# Replacing residues in a minibinder against an Alienimonas DUF1257 protein

The target is a DUF1257 domain-containing protein from Alienimonas.

Target sequence: MSHIVTVAAKATDPAALAAACDRLKLPPPQTDTVTYFDRSVQTGLTIRPPGFVYPIVCDVETGDLYHDTYEGRWGDECFVGRLLQAYAVEKTKLQARARGHRCMETALADGSVRLTVTAGAAGFGDAPQYLTTGEAA

Starting binder sequence: QSKKKLVLVITIGPYDPKKNKAKVKIYIYLENGSTPRVLAGFDFEFPGFDLEDFLDFLEPDSEDDLLELAASYALDLEEED

Folding the sequences together gives this model.
């Protein structure tokens, strides 16, 4: 019987995964081999969030992410979602900066992350009322 | 002195682990020192979306290339449904 979940996350960038972990206040992921409850074995960059019985494993060659939270009993499934959002955010920031763009981040009330990207060296700051009508002091 | 610049705004929604996706909104603005103007807007889902298409064209003074990309995606998005 298996509670392992495989997420086709396309998480193939170790630097972005490390940045995502840092964003979530976790240590950088390290390569390890994990034997899950059903005795299956996964090798890859491992992440051990607080409260998880089994680590999360990311196989960067396939981009697949494995976890075994047993429907929340062995770890908060919402953390997996936060990790994947953090990966998408940090991957975007790395790609923008690799192209010489500036990137400013704003957290939104609904849990979204807004990235404002402009060409050029530095100069975050005047990220204005683009798309917003509800921004209040 | 007013200079035109392109601004790419990417909003990455909360990831839904049950659906294995998040909503992504991309807006392109033209800012010329006064009121920013929306040139294009798109709705996508991640991870099925390649953000590199937009980032590859966002260079200094490359407004025409980014506008061409935005026009292509706007047409494709409306025909997807």
């Amino acid at each position: 019987m298996s509670h392992i979940v495989t997420v086709a996350a396309k998480a193939t960038d170790p630097a972005a995964l490390a940045a995502a972990c840092d964003r979530l206040k976790l240590p950088p992921p390290q390569t390890d081999t994990v034997t899950y409850f059903d005795r299956s074995v996964q090798t890859g960059l491992t992440i051990r969030p607080p409260g998880f019985v089994y680590p999360i494993v990311c196989d960067v060659e396939t981009g697949d992410l494995y976890h075994d939270t047993y429907e929340g009993r062995w770890g908060d499934e919402c953390f997996v979602g936060r990790l994947l959002q953090a990966y998408a955010v940090e991957k975007t920031k790395l790609q923008a900066r690799a192209r010489g763009h500036r990137c400013m981040e704003t957290a939104l009330a609904d849990g979204s992350v807004r990235l404002t990207v402009t060409a050029g060296a530095a100069g975050f700051g005047d990220a204005p009322q683009y798309l917003t009508t509800g921004e209040a002091a | 002195q007013s200079k035109k610049k392109l601004v790419l705004v990417i909003t990455i929604g909360p990831y839904d682990p049950k659906k294995n996706k998040a909503k992504v909104k991309i807006y392109i603005y033209l800012e010329n020192g006064s009121t920013p103007r929306v040139l294009a807007g798109f709705d996508f889902e991640f991870p099925g979306f390649d953000l590199e298409d937009f980032l590859d064209f966002l260079e200094p003074d490359s407004e025409d290339d980014l506008l061409e990309l935005a026009a292509s995606y706007a047409l494709d998005l409306e025909e997807e449904d």

All structures and changes in binding described here are computed predictions, not laboratory measurements.

## 1. Tyr15Arg

Binder Tyr15 sits in the loop after the first strand and rests against Gly81 and Leu84 of a target helix. Replacing it with arginine is predicted to destabilize the complex, so the starting design remains the parent, the best design so far.

Arginine reaches the same residues, but binder Phe46 loses its contact with target Ala88, and binder Leu55 takes over from Leu51 at target Thr92. Glycine leaves an open patch on a helix, which a flat ring probably covers better than a flexible, charged chain.

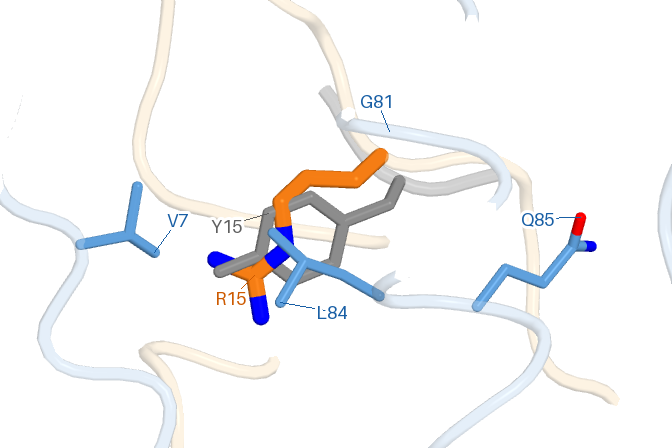
Tyr15Arg near target Gly81, Leu84 and Gln85, with the old side chain in gray, the new one in orange and target residues in blue. Only one of the repeated predictions is pictured each time, with dashes for its possible hydrogen bonds; the description keeps to bonds found in a majority of the models.

## 2. Leu6Tyr

Leu6, on the binder's first strand, only grazes target Val117 and Thr118. With tyrosine here the prediction is essentially unchanged, and the parent stays. The ring merely brushes Val117, so its extra bulk seems to find little to engage.

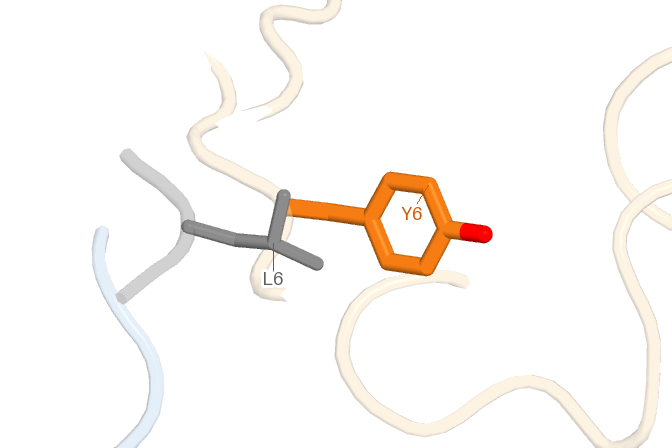
Leu6Tyr, with no target residue close enough to be drawn.

## 3. Pro17Val

Pro17 lies in the same binder loop as Tyr15 and makes only glancing contact with target Glu77. The valine variant comes out ahead in the prediction and becomes the parent.

Val17 settles against Glu77, while binder Phe46 gains contact with target Tyr87 and binder Leu55 with target His101. Valine may cover the nonpolar stem of the glutamate better, and removing proline's backbone constraint may also let the loop fit more closely.

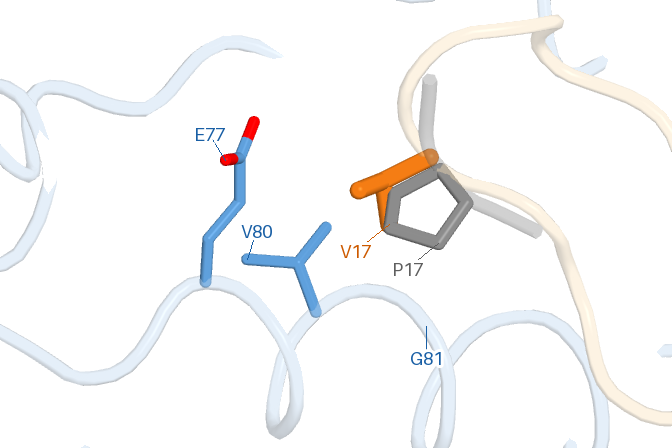
Pro17Val beside target Glu77, Val80 and Gly81.

## 4. Leu51Trp

Leu51, in the binder's first helix, leans on target Thr92. Tryptophan has a neutral predicted effect and is not kept.

The larger ring holds the contact and adds a hydrogen bond to Thr92, and binder Glu52 comes to lie against target Gln95. There is evidently room in the model, but a new hydrogen bond may do little more than replace one with water.

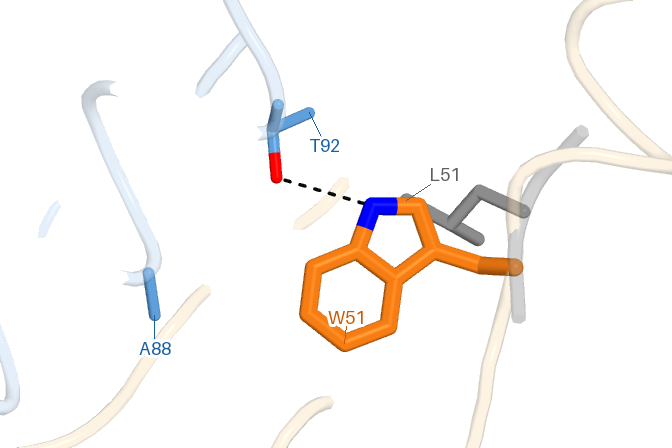
Leu51Trp next to target Ala88 and Thr92.

## 5. Ser2His

Ser2, near the binder's N-terminus, has no lasting contact with the target. The histidine variant comes out level in the prediction, leaving the parent in place. Histidine does not engage the target either, as might be expected for a loose chain end.

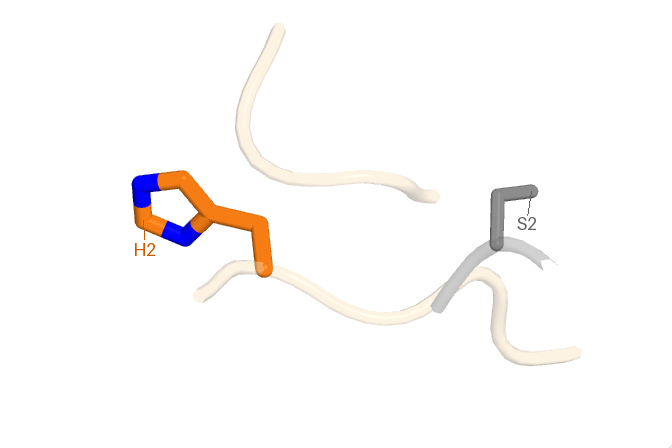
Ser2His, with the old binder laid onto the new pose and no target residue near enough to show.

## 6. Glu52Ala

From the binder's first helix, Glu52 hydrogen-bonds to target Gln95 and lies against target Arg99. Trimming it to alanine brings neither a predicted gain nor a loss, and the parent keeps glutamate.

Alanine gives up the hydrogen bond and only skims Arg99. These polar contacts appear dispensable, perhaps because water can satisfy the same groups.

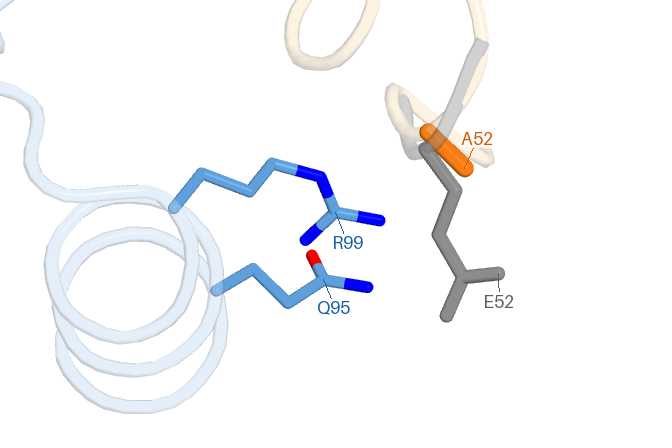
Glu52Ala facing target Gln95 and Arg99.

## 7. Tyr29Ile

In the parent, Tyr29 on the binder's second strand hydrogen-bonds to the backbone of target Thr132. Isoleucine leaves the predicted stability about where it was and is not adopted. It makes no persistent contact, which suggests that the binder depends little on this stretch near the target's C-terminus.

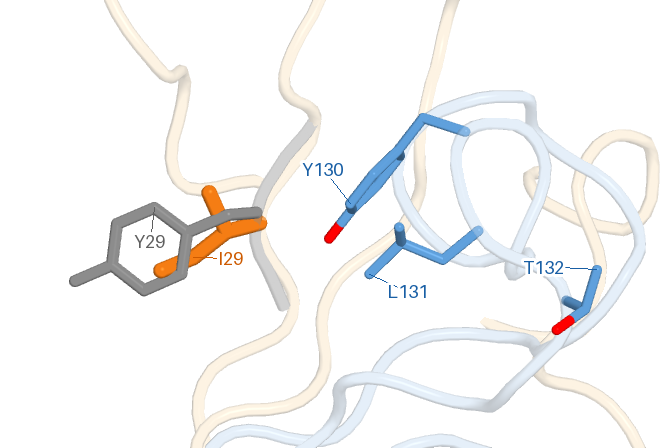
Tyr29Ile near target Tyr130, Leu131 and Thr132.

## 8. Tyr15Phe

This replacement removes the hydroxyl from the binder ring that covers target Gly81 and Leu84. The predicted effect is negligible, and tyrosine stays.

Phenylalanine covers the same patch. Together with the arginine result, this points to the ring as the useful part of Tyr15.

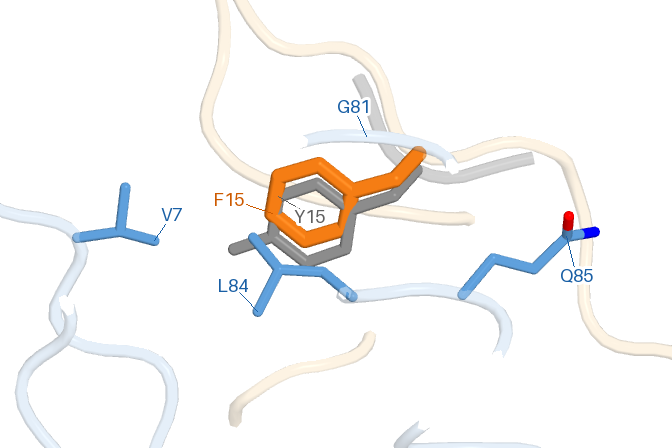
Tyr15Phe among target Val7, Gly81, Leu84 and Gln85.

## 9. Asp56Glu

Asp56, in the binder's first helix, forms a salt bridge with target Arg99. Lengthening it to glutamate is a tie in the prediction, so the parent is unchanged.

Glu56 keeps the charge but no longer holds on to the target. Binder Asp50 and the Leu51 backbone now hydrogen-bond to target Gln95, which the Leu51 side chain also touches, while binder Leu55 loses contacts with target Gln95, Ala96 and His101. The helix seems able to sit in different ways of similar merit.

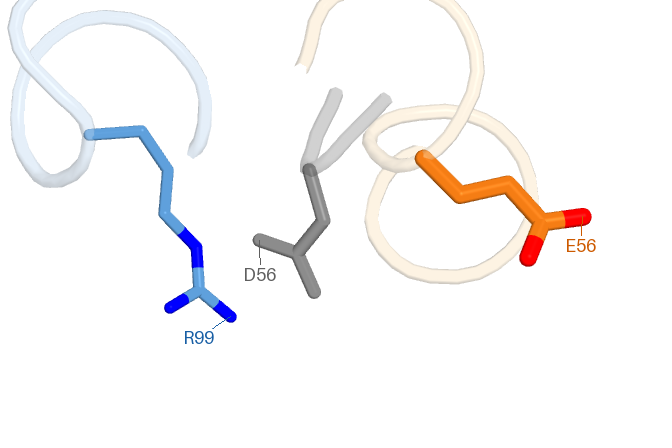
Asp56Glu opposite target Arg99.

## 10. Lys18Phe

Binder Lys18, in the loop beside Val17, makes a salt bridge with target Glu77. Phenylalanine is predicted to leave the complex about as stable as before, and it is not carried forward.

The ring finds no regular partner. The lost bridge was probably worth little, as is common for charge pairs exposed to water.

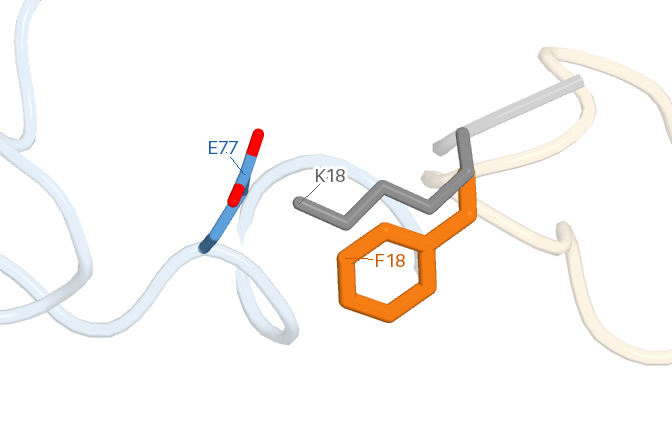
Lys18Phe with target Glu77.

## 11. Tyr27Gln

Tyr27, on the binder's second strand, has no consistent contact with the target. Glutamine makes no appreciable difference to the prediction, and the parent stands.

Gln27 also stays clear of the target. Elsewhere, binder Leu6 meets target Phe124, and binder Asp50 and Leu51 engage target Gln95 as Leu55 loses contacts. Much the same shift accompanied Asp56Glu, so it may reflect play in the helix more than either replacement.

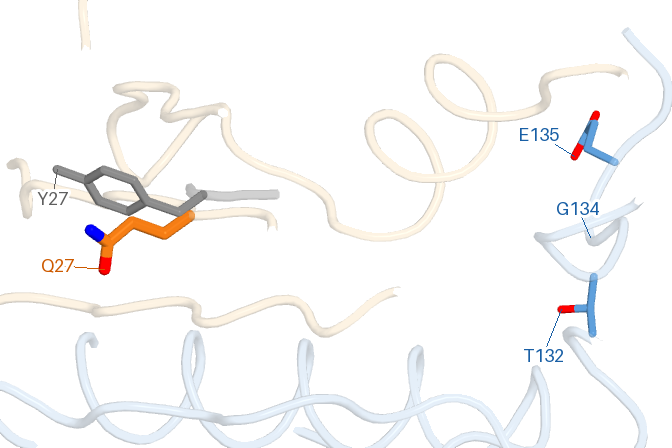
Tyr27Gln near target Thr132, Gly134 and Glu135.

## 12. Tyr29Phe

Binder Tyr29, which hydrogen-bonds to the backbone of target Thr132, here keeps its ring and loses its hydroxyl. The variant runs even with the parent in the prediction and is set aside.

Like isoleucine, phenylalanine forms no stable contact, again suggesting that the hydrogen bond contributes little.

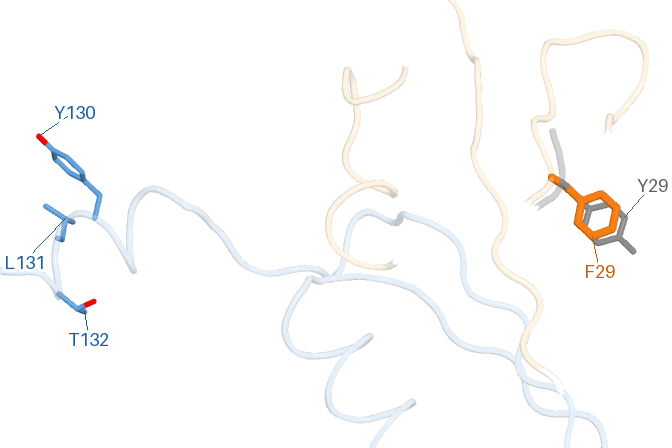
Tyr29Phe alongside target Tyr130, Leu131 and Thr132.

## 13. Ile10Lys

Ile10 lies in the binder's first strand, where its backbone pairs with that of target Leu115. Lysine causes a large predicted loss and is rejected.

The backbone hydrogen bond survives and Lys10 reaches target Thr92, but the binder shifts on the target. Binder Phe46, Pro47 and Leu51 lose their contacts with target Tyr87, Lys10 and Thr92, respectively. Isoleucine is hydrophobic and favors strands, whereas lysine probably brings a charge into a sheltered space that cannot accommodate it without rearranging.

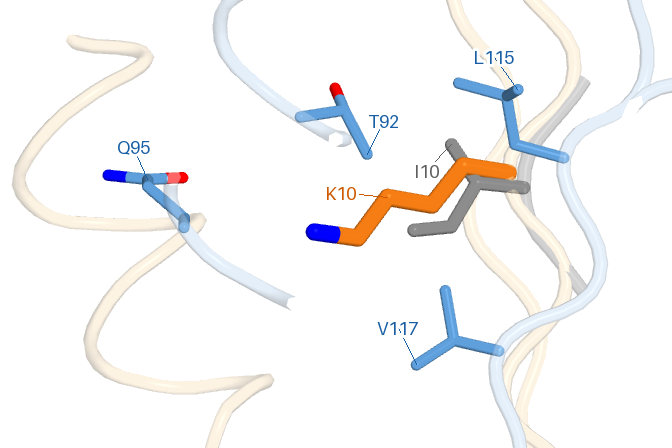
Ile10Lys amid target Thr92, Gln95, Leu115 and Val117.

## 14. Glu31Leu

Glu31, on the binder's second strand, lightly brushes target Tyr130. With leucine the predicted effect is close to nil, so glutamate remains.

Leu31 does not settle on the target, although binder Leu58 picks up a contact with target Ala119. A nonpolar side chain presumably helps little without a surface to bury against.

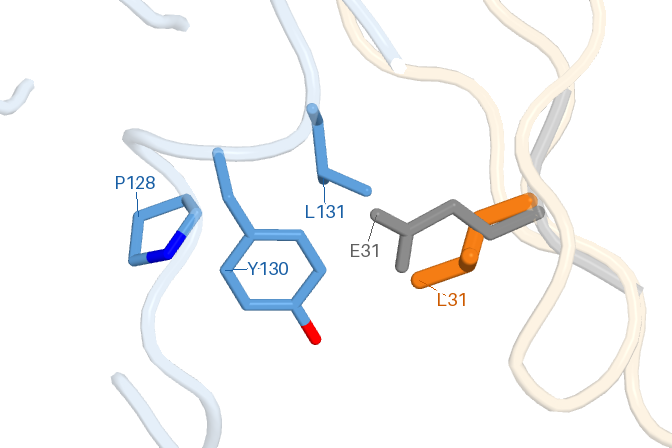
Glu31Leu near target Pro128, Tyr130 and Leu131.

## 15. Tyr15Leu

Leucine offers a nonaromatic hydrophobic side chain in place of binder Tyr15, over target Gly81 and Leu84. It comes out behind in the prediction, and the parent keeps tyrosine.

Leu15 still touches both residues, but binder Pro14 loses target Gly111 and binder Phe46 loses target Tyr87. Since phenylalanine is tolerated while leucine and arginine fall short, the site appears to favor a broad aromatic face, beyond hydrophobicity alone.

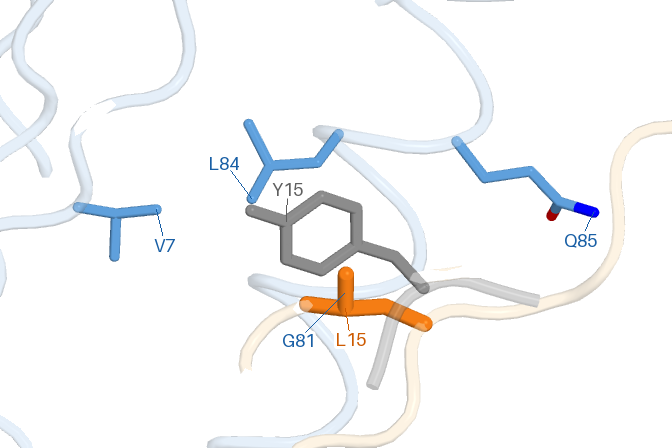
Tyr15Leu with target Val7, Gly81, Leu84 and Gln85.

## 16. Asp61Lys

Asp61 sits in the loop after the binder's first helix and makes no sustained contact with the target. Reversing its charge with lysine is predicted to stabilize the complex, and the replacement is kept.

Lys61 does not engage the target either. Binder Asp50 and Leu51 gain hydrogen bonds to target Gln95, which Leu51 also rests against, while binder Leu55 loses contacts with target Ala96 and His101. Similar shifts came without benefit for Asp56Glu and Tyr27Gln, so the contacts do not explain the gain. One possibility is that lysine eases repulsion within this very acidic part of the binder.

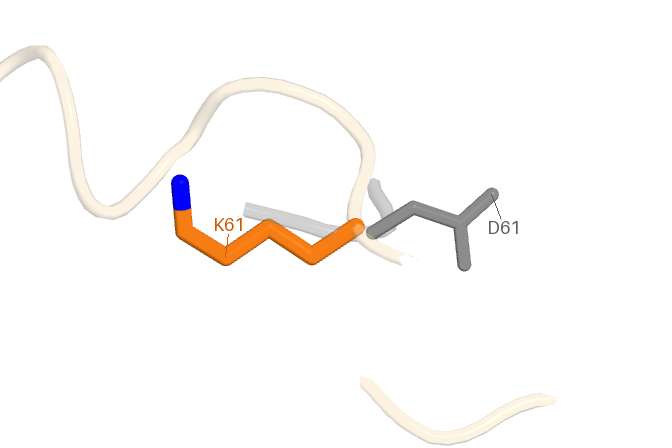
Asp61Lys, with no target residue within drawing range.

## The final design

The best design carries Pro17Val and Asp61Lys. It comes out far ahead of the start in the prediction, and its interface is modelled with confidence.

Final binder sequence: QSKKKLVLVITIGPYDVKKNKAKVKIYIYLENGSTPRVLAGFDFEFPGFDLEDFLDFLEPKSEDDLLELAASYALDLEEED

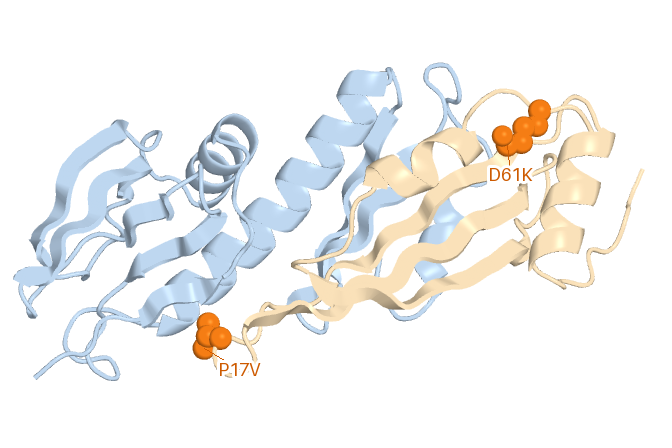
The whole final complex, with the target in pale blue, the binder in pale orange and the side chains that differ from the start as orange spheres.

## What this target wants from a binder

The predictions favor a binder strand that pairs with the target's strand, here through the backbones of binder Leu8, Ile10 and Ile12 with target Val117, Leu115 and Val113. Nonpolar side chains suit this core: binder Ile12 lies against target Ala88 and Val89, and binder Phe46 against target Tyr87 and Ala88, though neither was varied. In the following binder loop, the predictions favor an aromatic ring at position 15, over target Gly81 and Leu84, and valine over proline at 17, beside target Glu77.

The binder's first helix offers leucines to target Thr92, Ala96 and His101, and acidic groups to target Gln95 and Arg99. It tolerates single replacements at 51, 52 and 56, while the nearby loop is predicted to do better with lysine than aspartate at 61. The replacements tried at binder positions 2, 6, 18, 27, 29 and 31 make little predicted difference.

The changes to avoid, by these predictions, are losing the ring at binder position 15 and, above all, putting a charged side chain such as lysine in place of binder Ile10.